# Shaping a nanobody against a copper chaperone

An exposed β-strand poses a particular chemical problem: its backbone offers hydrogen bonds, but a partner must also accommodate the mixture of oily and charged side chains around it. The target here, a copper chaperone from Eubacteriales, presents such a strand from Glu31 to Asn36. On one side is a helix bearing Ala17, Gln18, Lys21 and Ile25; on the other, the sheet continues with Tyr43 and Glu45.

Target sequence: MESQLILTVNALTEDCAQTIKNALIRINGVENVIINIENKKIYIEYDDEKINEKLIRETIEDEGYEVK

Starting nanobody: EVQLQASGGGLVQAGGSLRLSCAASGRTSSTSNMAWFRQAPGKEREFVTAIFVRIGITSYTDSVKGRFTISRDNAKNTVYLEMNSLKPEDTAVYYCATIGRHFIISSNSAKNVRYWGQGTQVTVSS

Predicted structure:
């Protein structure tokens, strides 16, 4: 089943957005990742039978970024 | 290939409204994320708004948030931009576009657009 997640990461730059995108797209079940640097939001569509919000959040945090 | 046809532009007074349409056709058009960009005279194309293909999550640039609404009719494979409370600074050529599944919206994001539609002129008089 498709689920959505909208996360805020303070201090998004082009480089950190690229790092976060690359980490998320490797997760089995993540299907769309859109990052808006202007409003600091990450929009994720994922298959909730394969992955969950906790793992997505942890993946971003493991790269060194604070998720609100 | 995806083909995009934007329409609905025109001349309107400040405070007025317009609705733009973008009909999409071709292979993968129904599974693509869609966006609107605009280009004011002498400026680069800039991101305005996007809508995601499946769940319909939307994202807006700050200057249009609360005034513009993007929507999608999946049966017609058409994306709409409802523009309200228009200002002279909204004057631009508006382009619909397809964007990839994994996309970064930035001041340079127009360089990463997959397919562009032809533009439709929106002019807002003061």
């Amino acid at each position: 089943m498709e689920s959505q997640l909208i996360l805020t990461v303070n201090a998004l730059t082009e480089d950190c957005a690229q790092t976060i995108k690359n980490a998320l797209i490797r997760i089995n079940g993540v299907e769309n990742v859109i990052i808006n640097i202007e409003n600091k939001k990450i929009y994720i569509e994922y298959d909730d039978e394969k992955i969950n919000e906790k793992l997505i959040r942890e993946t971003i945090e493991d790269e060194g970024y604070e998720v609100k | 290939e995806v083909q995009l046809q934007a329409s609905g532009g025109g001349l309107v007074q400040a405070g007025g409204s317009l609705r733009l349409s973008c009909a999409a056709s071709g292979r993968t058009s129904s599974t693509s994320n869609m966006a609107w960009f605009r280009q004011a005279p002498g400026k680069e194309r800039e991101f305005v708004t996007a809508i995601f293909v499946r769940i319909g999550i939307t994202s807006y640039t700050d200057s249009v948030k609360g005034r513009f609404t993007i929507s999608r009719d999946n049966a017609k494979n058409t994306v709409y931009l409802e523009m309200n409370s228009l200002k002279p600074e909204d004057t631009a050529v508006y382009y619909c576009a397809t964007i990839g599944r994994h996309f970064i919206i930035s001041s340079n994001s127009a360089k990463n657009v997959r397919y562009w539609g032809q533009g439709t002129q929106v002019t807002v008089s003061s």

Every structure and outcome here is a prediction, with no affinity measurement behind it. Residues are numbered sequentially along each chain, without an antibody numbering scheme.

Initially, the nanobody's CDR3 loop pairs with the strand through the backbones of Arg101, Phe103 and Ile105, while CDR2 lies over the sheet. All mutations are in the nanobody, and each variant is compared with the working design, the best so far.

## Variant 1

Together, I57V, I105L and S106R are predicted to be strongly deleterious. In CDR2, Val57 trades contact with the target's Glu45 for Ile6. In CDR3, Leu105 keeps isoleucine's contacts, but Arg106 gives up serine's hydrogen bond to target Glu14 and rests against Ile37. That lost bond may matter, although CDR2 also loosens elsewhere. The starting nanobody remains the working design.

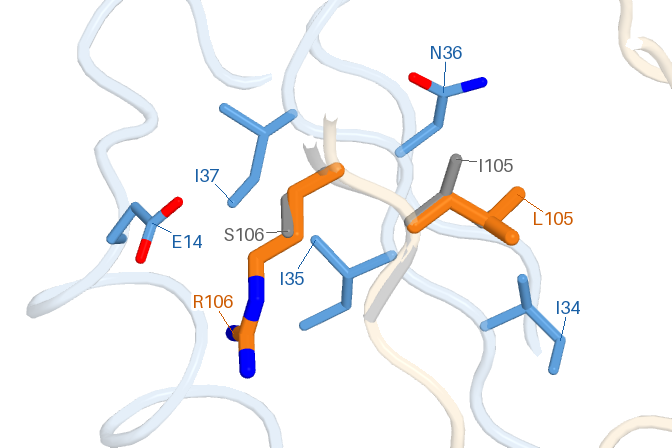
I105L and S106R near target Glu14 and Ile34 to Ile37, with old side chains gray, new ones orange and target residues blue. These views use one predicted model apiece and draw its polar contacts as dashes; only those that persist from model to model count as bonds in the text.

## Variant 2

The combination N33D, I55V and H102N is predicted to be neutral. Asp33, in CDR1, loses the hydrogen bond to target Asn32, and the smaller Val55 no longer reaches Glu2 or Ser3. Asn102 keeps histidine's bond to the target's Val33 backbone and adds one with Asn32. Gains and losses may cancel, and nothing is carried forward.

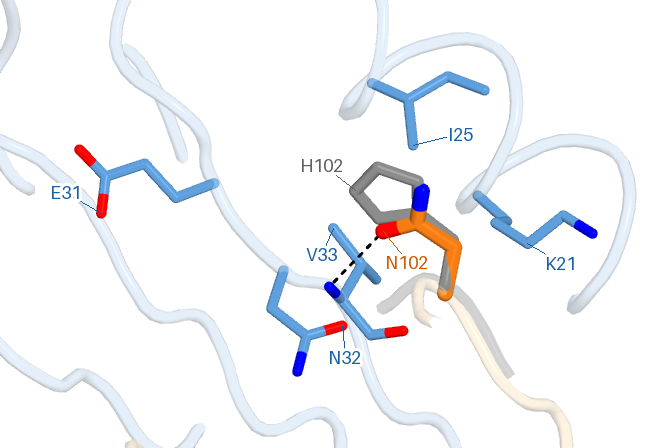
H102N beside target Lys21, Ile25, Asn32 and Val33.

## Variant 3

I57N with I104S is predicted to be severely deleterious. No reliable binding pose emerges. Previously, Ile57 covered the target's Gln4, Tyr43 and Glu45, while Ile104 nestled among Ala17, Gln18, Lys21 and Ile37. Smaller polar side chains would bury these surfaces poorly, but either mutation could be responsible.

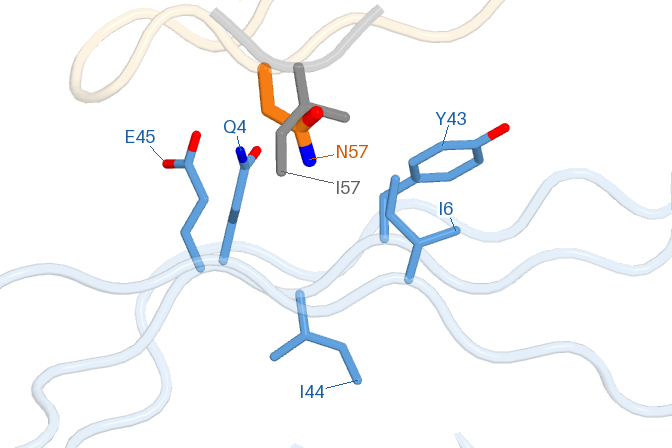
I57N with target Gln4, Ile6, Tyr43 and Glu45.

## Variant 4

R54S and R114D are predicted to be jointly beneficial. Arg54 of CDR2 had a salt bridge to target Glu2; serine instead hydrogen-bonds to Glu45. A short donor facing the sheet may be worth more than a flexible ion pair near the chain's end. Position 114, in CDR3, makes no lasting target contact either way, though an indirect contribution is possible. Both mutations enter the working design.

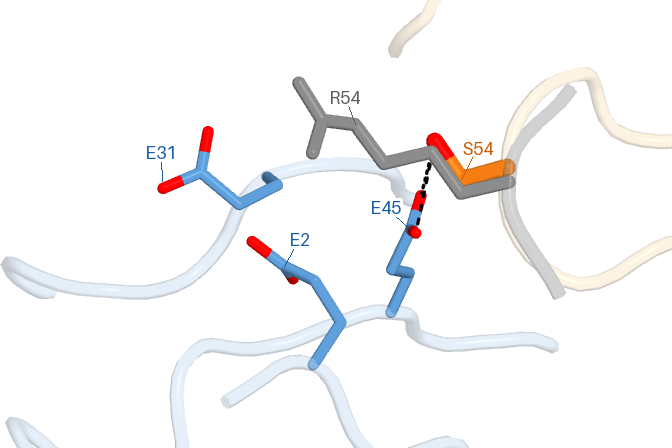
R54S with target Glu2, Glu31 and Glu45.

## Variant 5

Pairing S54N with G100M is predicted to be deleterious. Asn54 preserves the hydrogen bond to target Glu45, and Met100 finds no stable contact where glycine had grazed Ile34. The backbone bond to target Val33 moves from Arg101 to His102, and Ser59 loses its bond to target Tyr43. Replacing a flexible glycine may disturb the way CDR3 approaches the strand.

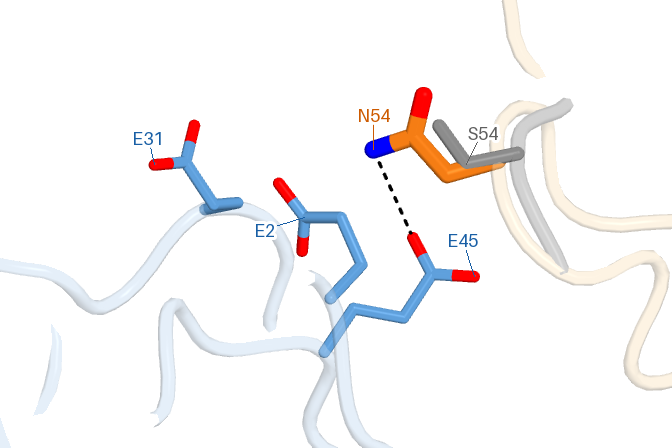
S54N with target Glu2, Glu31 and Glu45.

## Variant 6

On its own, R101K is predicted to be neutral. Like arginine, lysine lies against target Asn32 and pairs with Val33 through its backbone. Arginine's particular head group therefore seems dispensable when another long, positive side chain replaces it. The working design keeps Arg101.

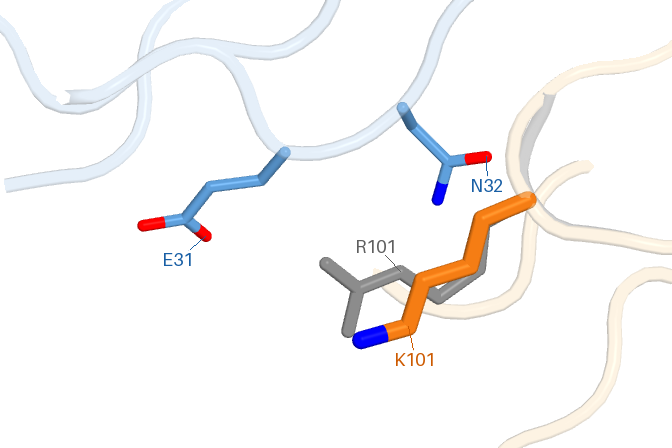
R101K beside target Glu31 and Asn32.

## Variant 7

I57F, H102W and I105T are predicted to be deleterious as a set. Phe57 extends its reach to target Ile6 and Ile44, and Trp102 exchanges contact with Asn32 for Val30 and Val33. Thr105 adds a hydrogen bond to Asn36 but leaves Ile34, while Ser59 loses its bond to target Tyr43. Broader aromatic coverage does not guarantee a better fit, and no single cause stands out.

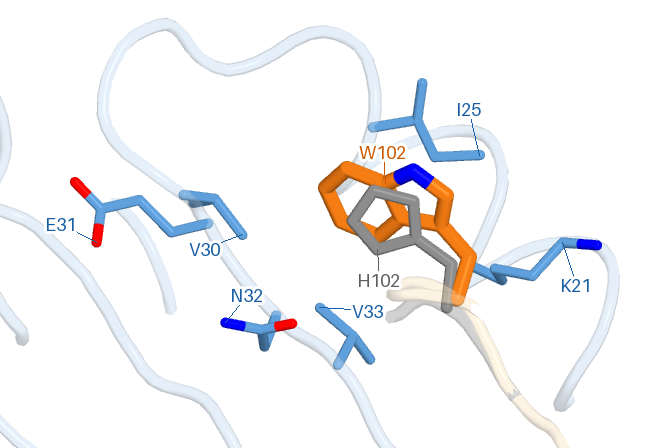
H102W among target Lys21, Ile25, Val30 and Val33.

## Variant 8

The trio I55L, F103V and I104D is predicted to be strongly deleterious. The complex has no dependable pose. Ile55 had covered target Glu2 to Gln4 and Glu45, and Phe103 had rested on Ile34. Aspartate at 104 would put a charge into the largely nonpolar niche by target Ala17 and Ile37, a plausible cost that this variant cannot isolate.

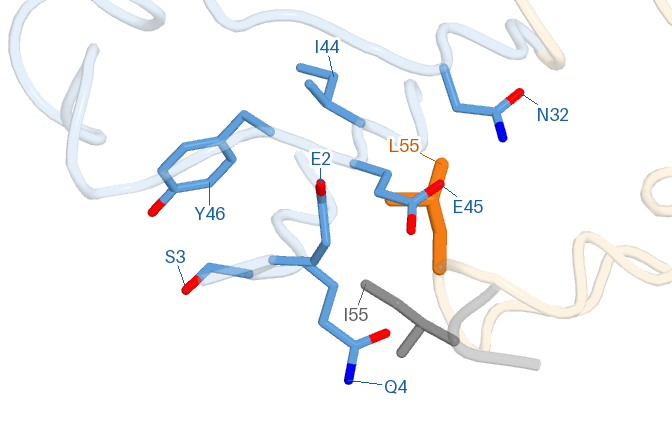
I55L overlaid on the earlier pose, near target Glu2, Ser3, Gln4 and Glu45.

## Variant 9

R101Y, I104D and S106T are likewise predicted to be highly deleterious. Again the nanobody cannot be placed with confidence. The mutations affect residues that met target Asn32, the helix and Glu14, respectively. Loss of Ile104 is common to this variant and variants 3 and 8, which suggests that its hydrophobic side chain anchors the loop.

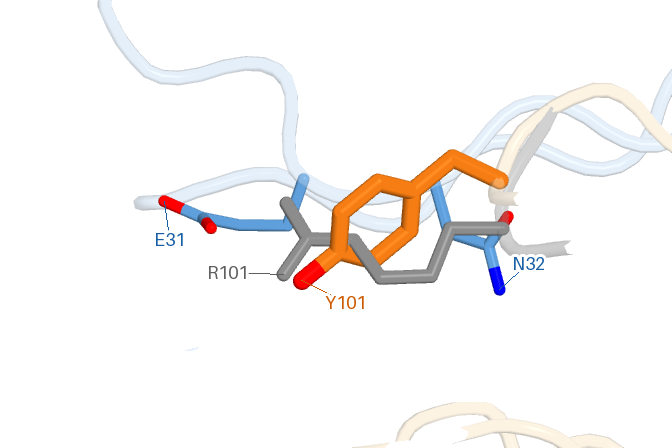
R101Y beside target Glu31 and Asn32.

## Variant 10

The single mutation I105A is predicted to be neutral. Alanine gives up packing against target Ile34 and Asn36 but retains the backbone bonds to Ile35 and Ile37. Small adjustments, including a new bond from framework Tyr60 to target Asn36, may compensate. The main chain appears to matter more here than side-chain bulk. Ile105 stays.

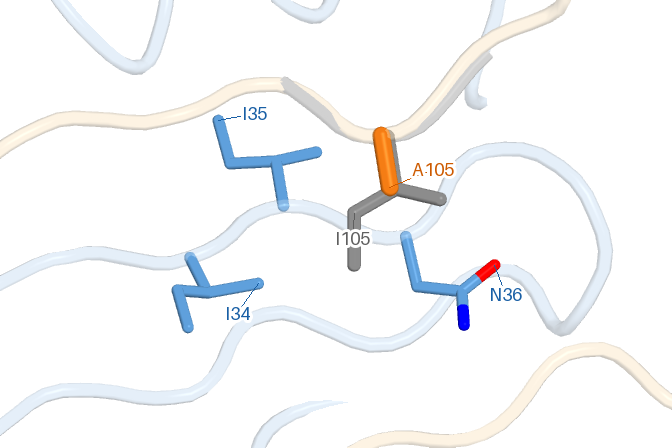
I105A along target Ile34, Ile35 and Asn36.

## Variant 11

I57F plus N108G is predicted to be neutral. Phenylalanine adds target Ile6 to the existing contacts with Gln4 and Tyr43, while glycine in CDR3 removes a marginal contact with Glu14. The sheet apparently has room for a ring at 57, making that mutation a less likely culprit in variant 7. Neither change is kept.

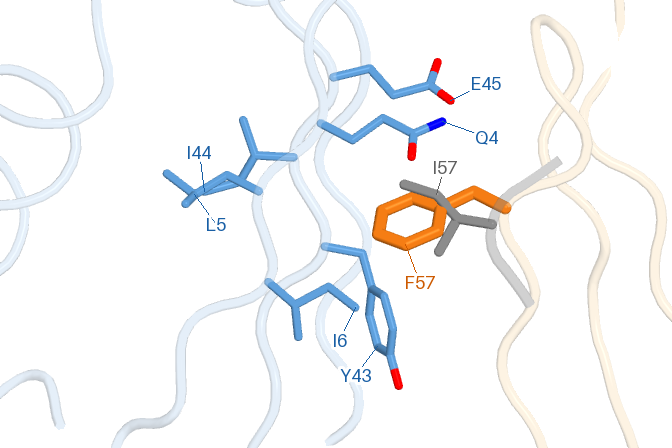
I57F over target Gln4, Ile6 and Tyr43.

## Variant 12

Combining I99A and I105K is predicted to be strongly deleterious. Ile99 of CDR3 had only brushed target Ile34. Lys105 keeps the backbone pairing and gains a salt bridge to Glu38, but leaves Ile34; meanwhile, Ser54 switches from target Glu45 to Asn32. Since alanine was tolerated at 105, lost packing there is an insufficient explanation. The new charge, or weaker loop support from position 99, may be responsible.

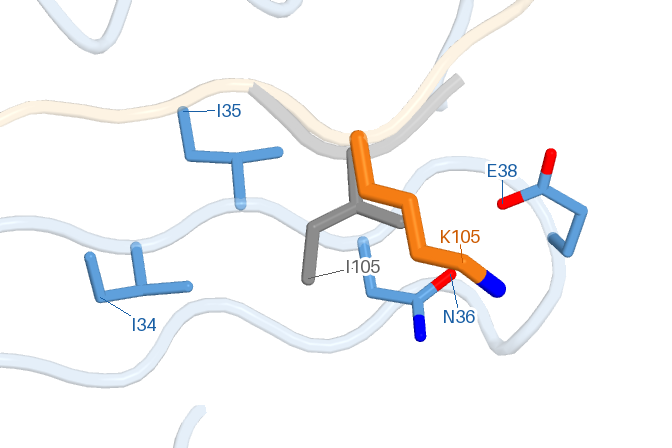
I105K with target Ile34, Asn36 and Glu38.

## Variant 13

F103L with S106G is predicted to be deleterious. Leu103 maintains the backbone bonds to target Val33 and Ile35 but loses the ring's contact with Ile34. Gly106 cannot supply serine's hydrogen bond to Glu14, and Phe52 and Ser59 lose interactions with target Tyr43. Intact strand pairing seems insufficient without the side chains around it.

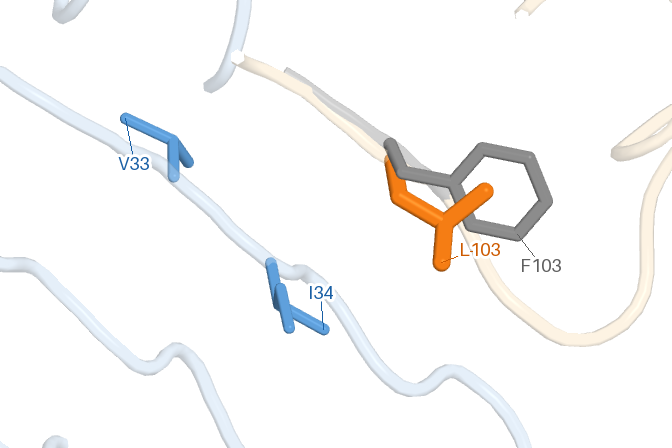
F103L next to target Val33 and Ile34.

## Variant 14

Introducing N33V and R101F is predicted to be deleterious. Val33 of the nanobody swaps a hydrogen bond to target Asn32 for packing on Ile34. Phe101 still touches Asn32 but loses the backbone bond to target Val33. That bond also vanished in neutral variant 2, so losing positive charge near target Glu31 may be part of the cost.

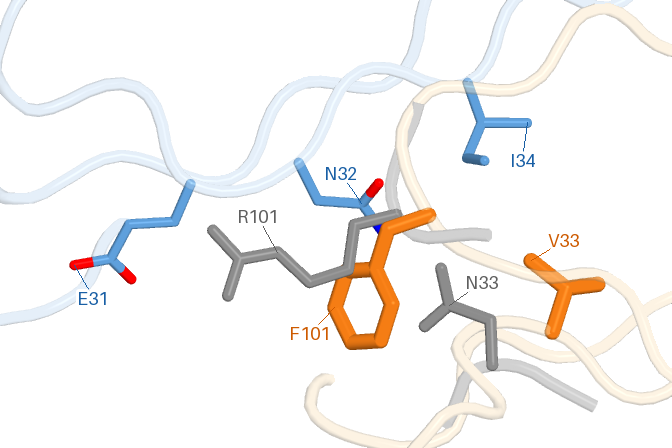
R101F and N33V around target Glu31, Asn32 and Ile34.

## Variant 15

N108I alone is predicted to be beneficial. Asparagine only skimmed target Glu14, and isoleucine has no persistent target contact, but the pose shifts. Ile55 now meets target Ile34 and Tyr43, which Phe52 leaves, and His102 gains a backbone bond with target Asn32 as Asn33 loses its bond there. The effect is presumably indirect, perhaps through the shape of CDR3. N108I joins the working design.

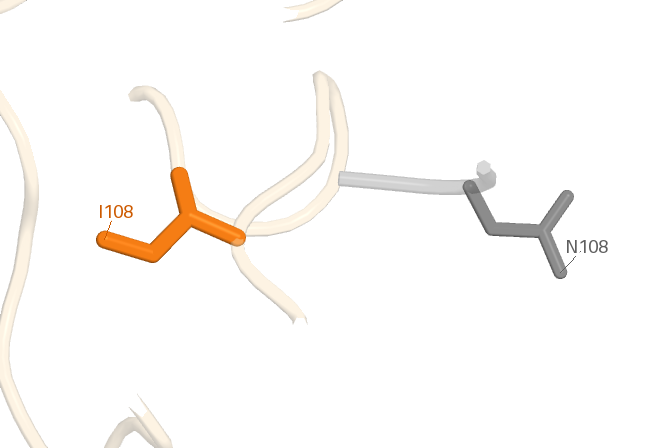
N108I, with the previous nanobody overlaid on the new pose and no target residue near enough to draw.

## Variant 16

I57F, S106I and S107N together are predicted to be severely deleterious. No credible pose results. Ile57 had rested on target Tyr43, and the CDR3 serines lay just within reach of Glu14. Because Phe57 was tolerated in an earlier background, crowding from the larger residues at 106 and 107 is the more tempting explanation, though unproven.

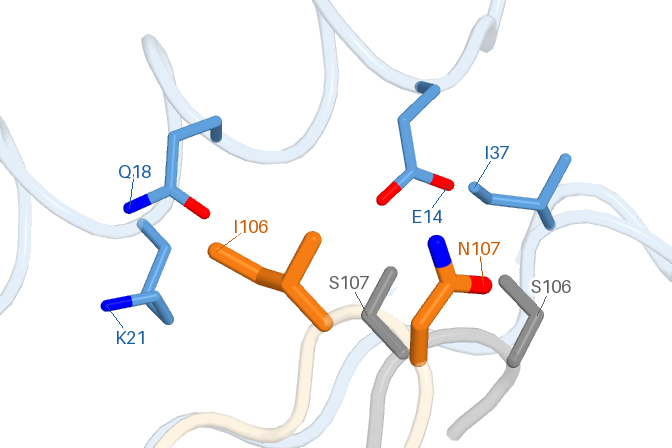
S106I and S107N overlaid on the earlier pose, near target Glu14, Gln18, Lys21 and Ile37.

## Variant 17

The combination V53P, I57V and H102N is predicted to be beneficial. Position 53 stays clear of the target, and Val57 only grazes the Tyr43 that isoleucine packed against. Asn102 retains histidine's contact with target Ile25 and its hydrogen bonds with Asn32 and Val33. These contacts do not explain the gain; proline might stiffen CDR2, but its effect is not isolated. All three mutations are carried forward.

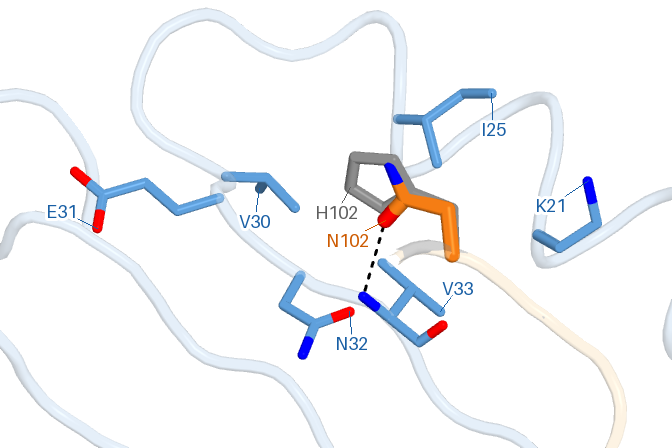
H102N beside target Ile25, Asn32 and Val33.

## Variant 18

I99L is predicted to be neutral. Neither isomer makes a steady target contact, and their similar size and hydrophobicity probably leave the base of CDR3 much as it was. The working design retains isoleucine.

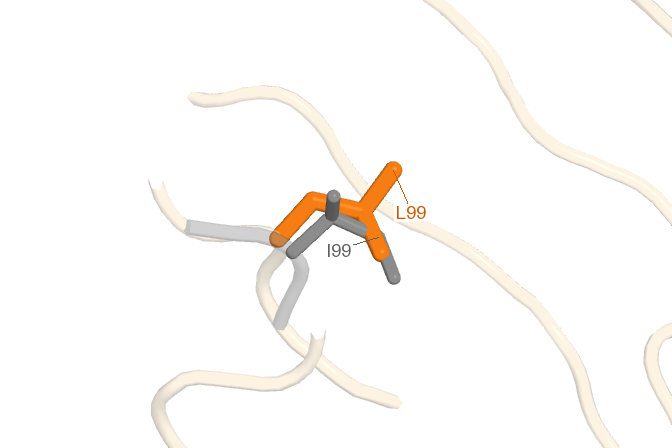
I99L, with no target residue close enough to draw.

## What this target wants from a binder

The best design is variant 17, which carries V53P, R54S, I57V, H102N, N108I and R114D. It has a confidently modelled interface and is predicted to be far better than the start.

Final nanobody: EVQLQASGGGLVQAGGSLRLSCAASGRTSSTSNMAWFRQAPGKEREFVTAIFPSIGVTSYTDSVKGRFTISRDNAKNTVYLEMNSLKPEDTAVYYCATIGRNFIISSISAKNVDYWGQGTQVTVSS

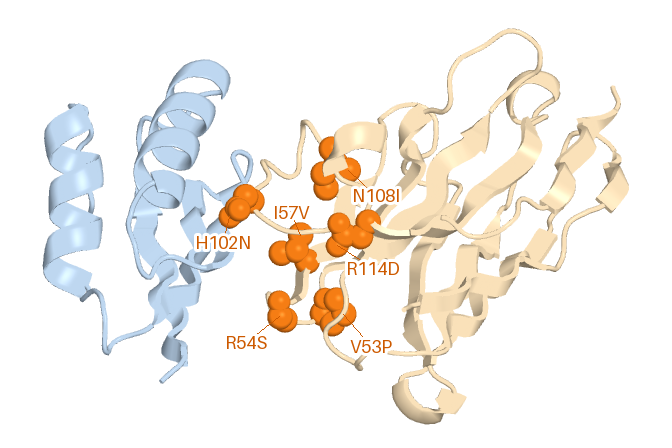
The whole final complex, with the target pale blue, the nanobody pale orange and side chains that differ from the start as orange spheres.

The predictions favor a CDR3 that extends the target's sheet, with the backbones of Phe103 and Ile105 pairing along target Val33 to Ile35. They favor a hydrophobic side chain at 104, seated among target Ala17, Gln18, Lys21 and Ile37, and retention of the ring at 103 over Ile34, although neither position was changed alone. Position 105 tolerates alanine. Position 101 suits a long, positive residue near target Glu31 and Asn32, and 102 suits asparagine or histidine, which can touch Ile25 while bonding to the strand.

Outside this core, the predictions favor Ile55 against target Tyr43, a small polar residue at 54, and isoleucine at 108 despite its lack of direct contact. The changes to avoid, judging from combined mutations, are polar or charged residues at 104, aromatics at 101 and replacements for Ser106. An added salt bridge or a broader contact is no assurance of a predicted gain.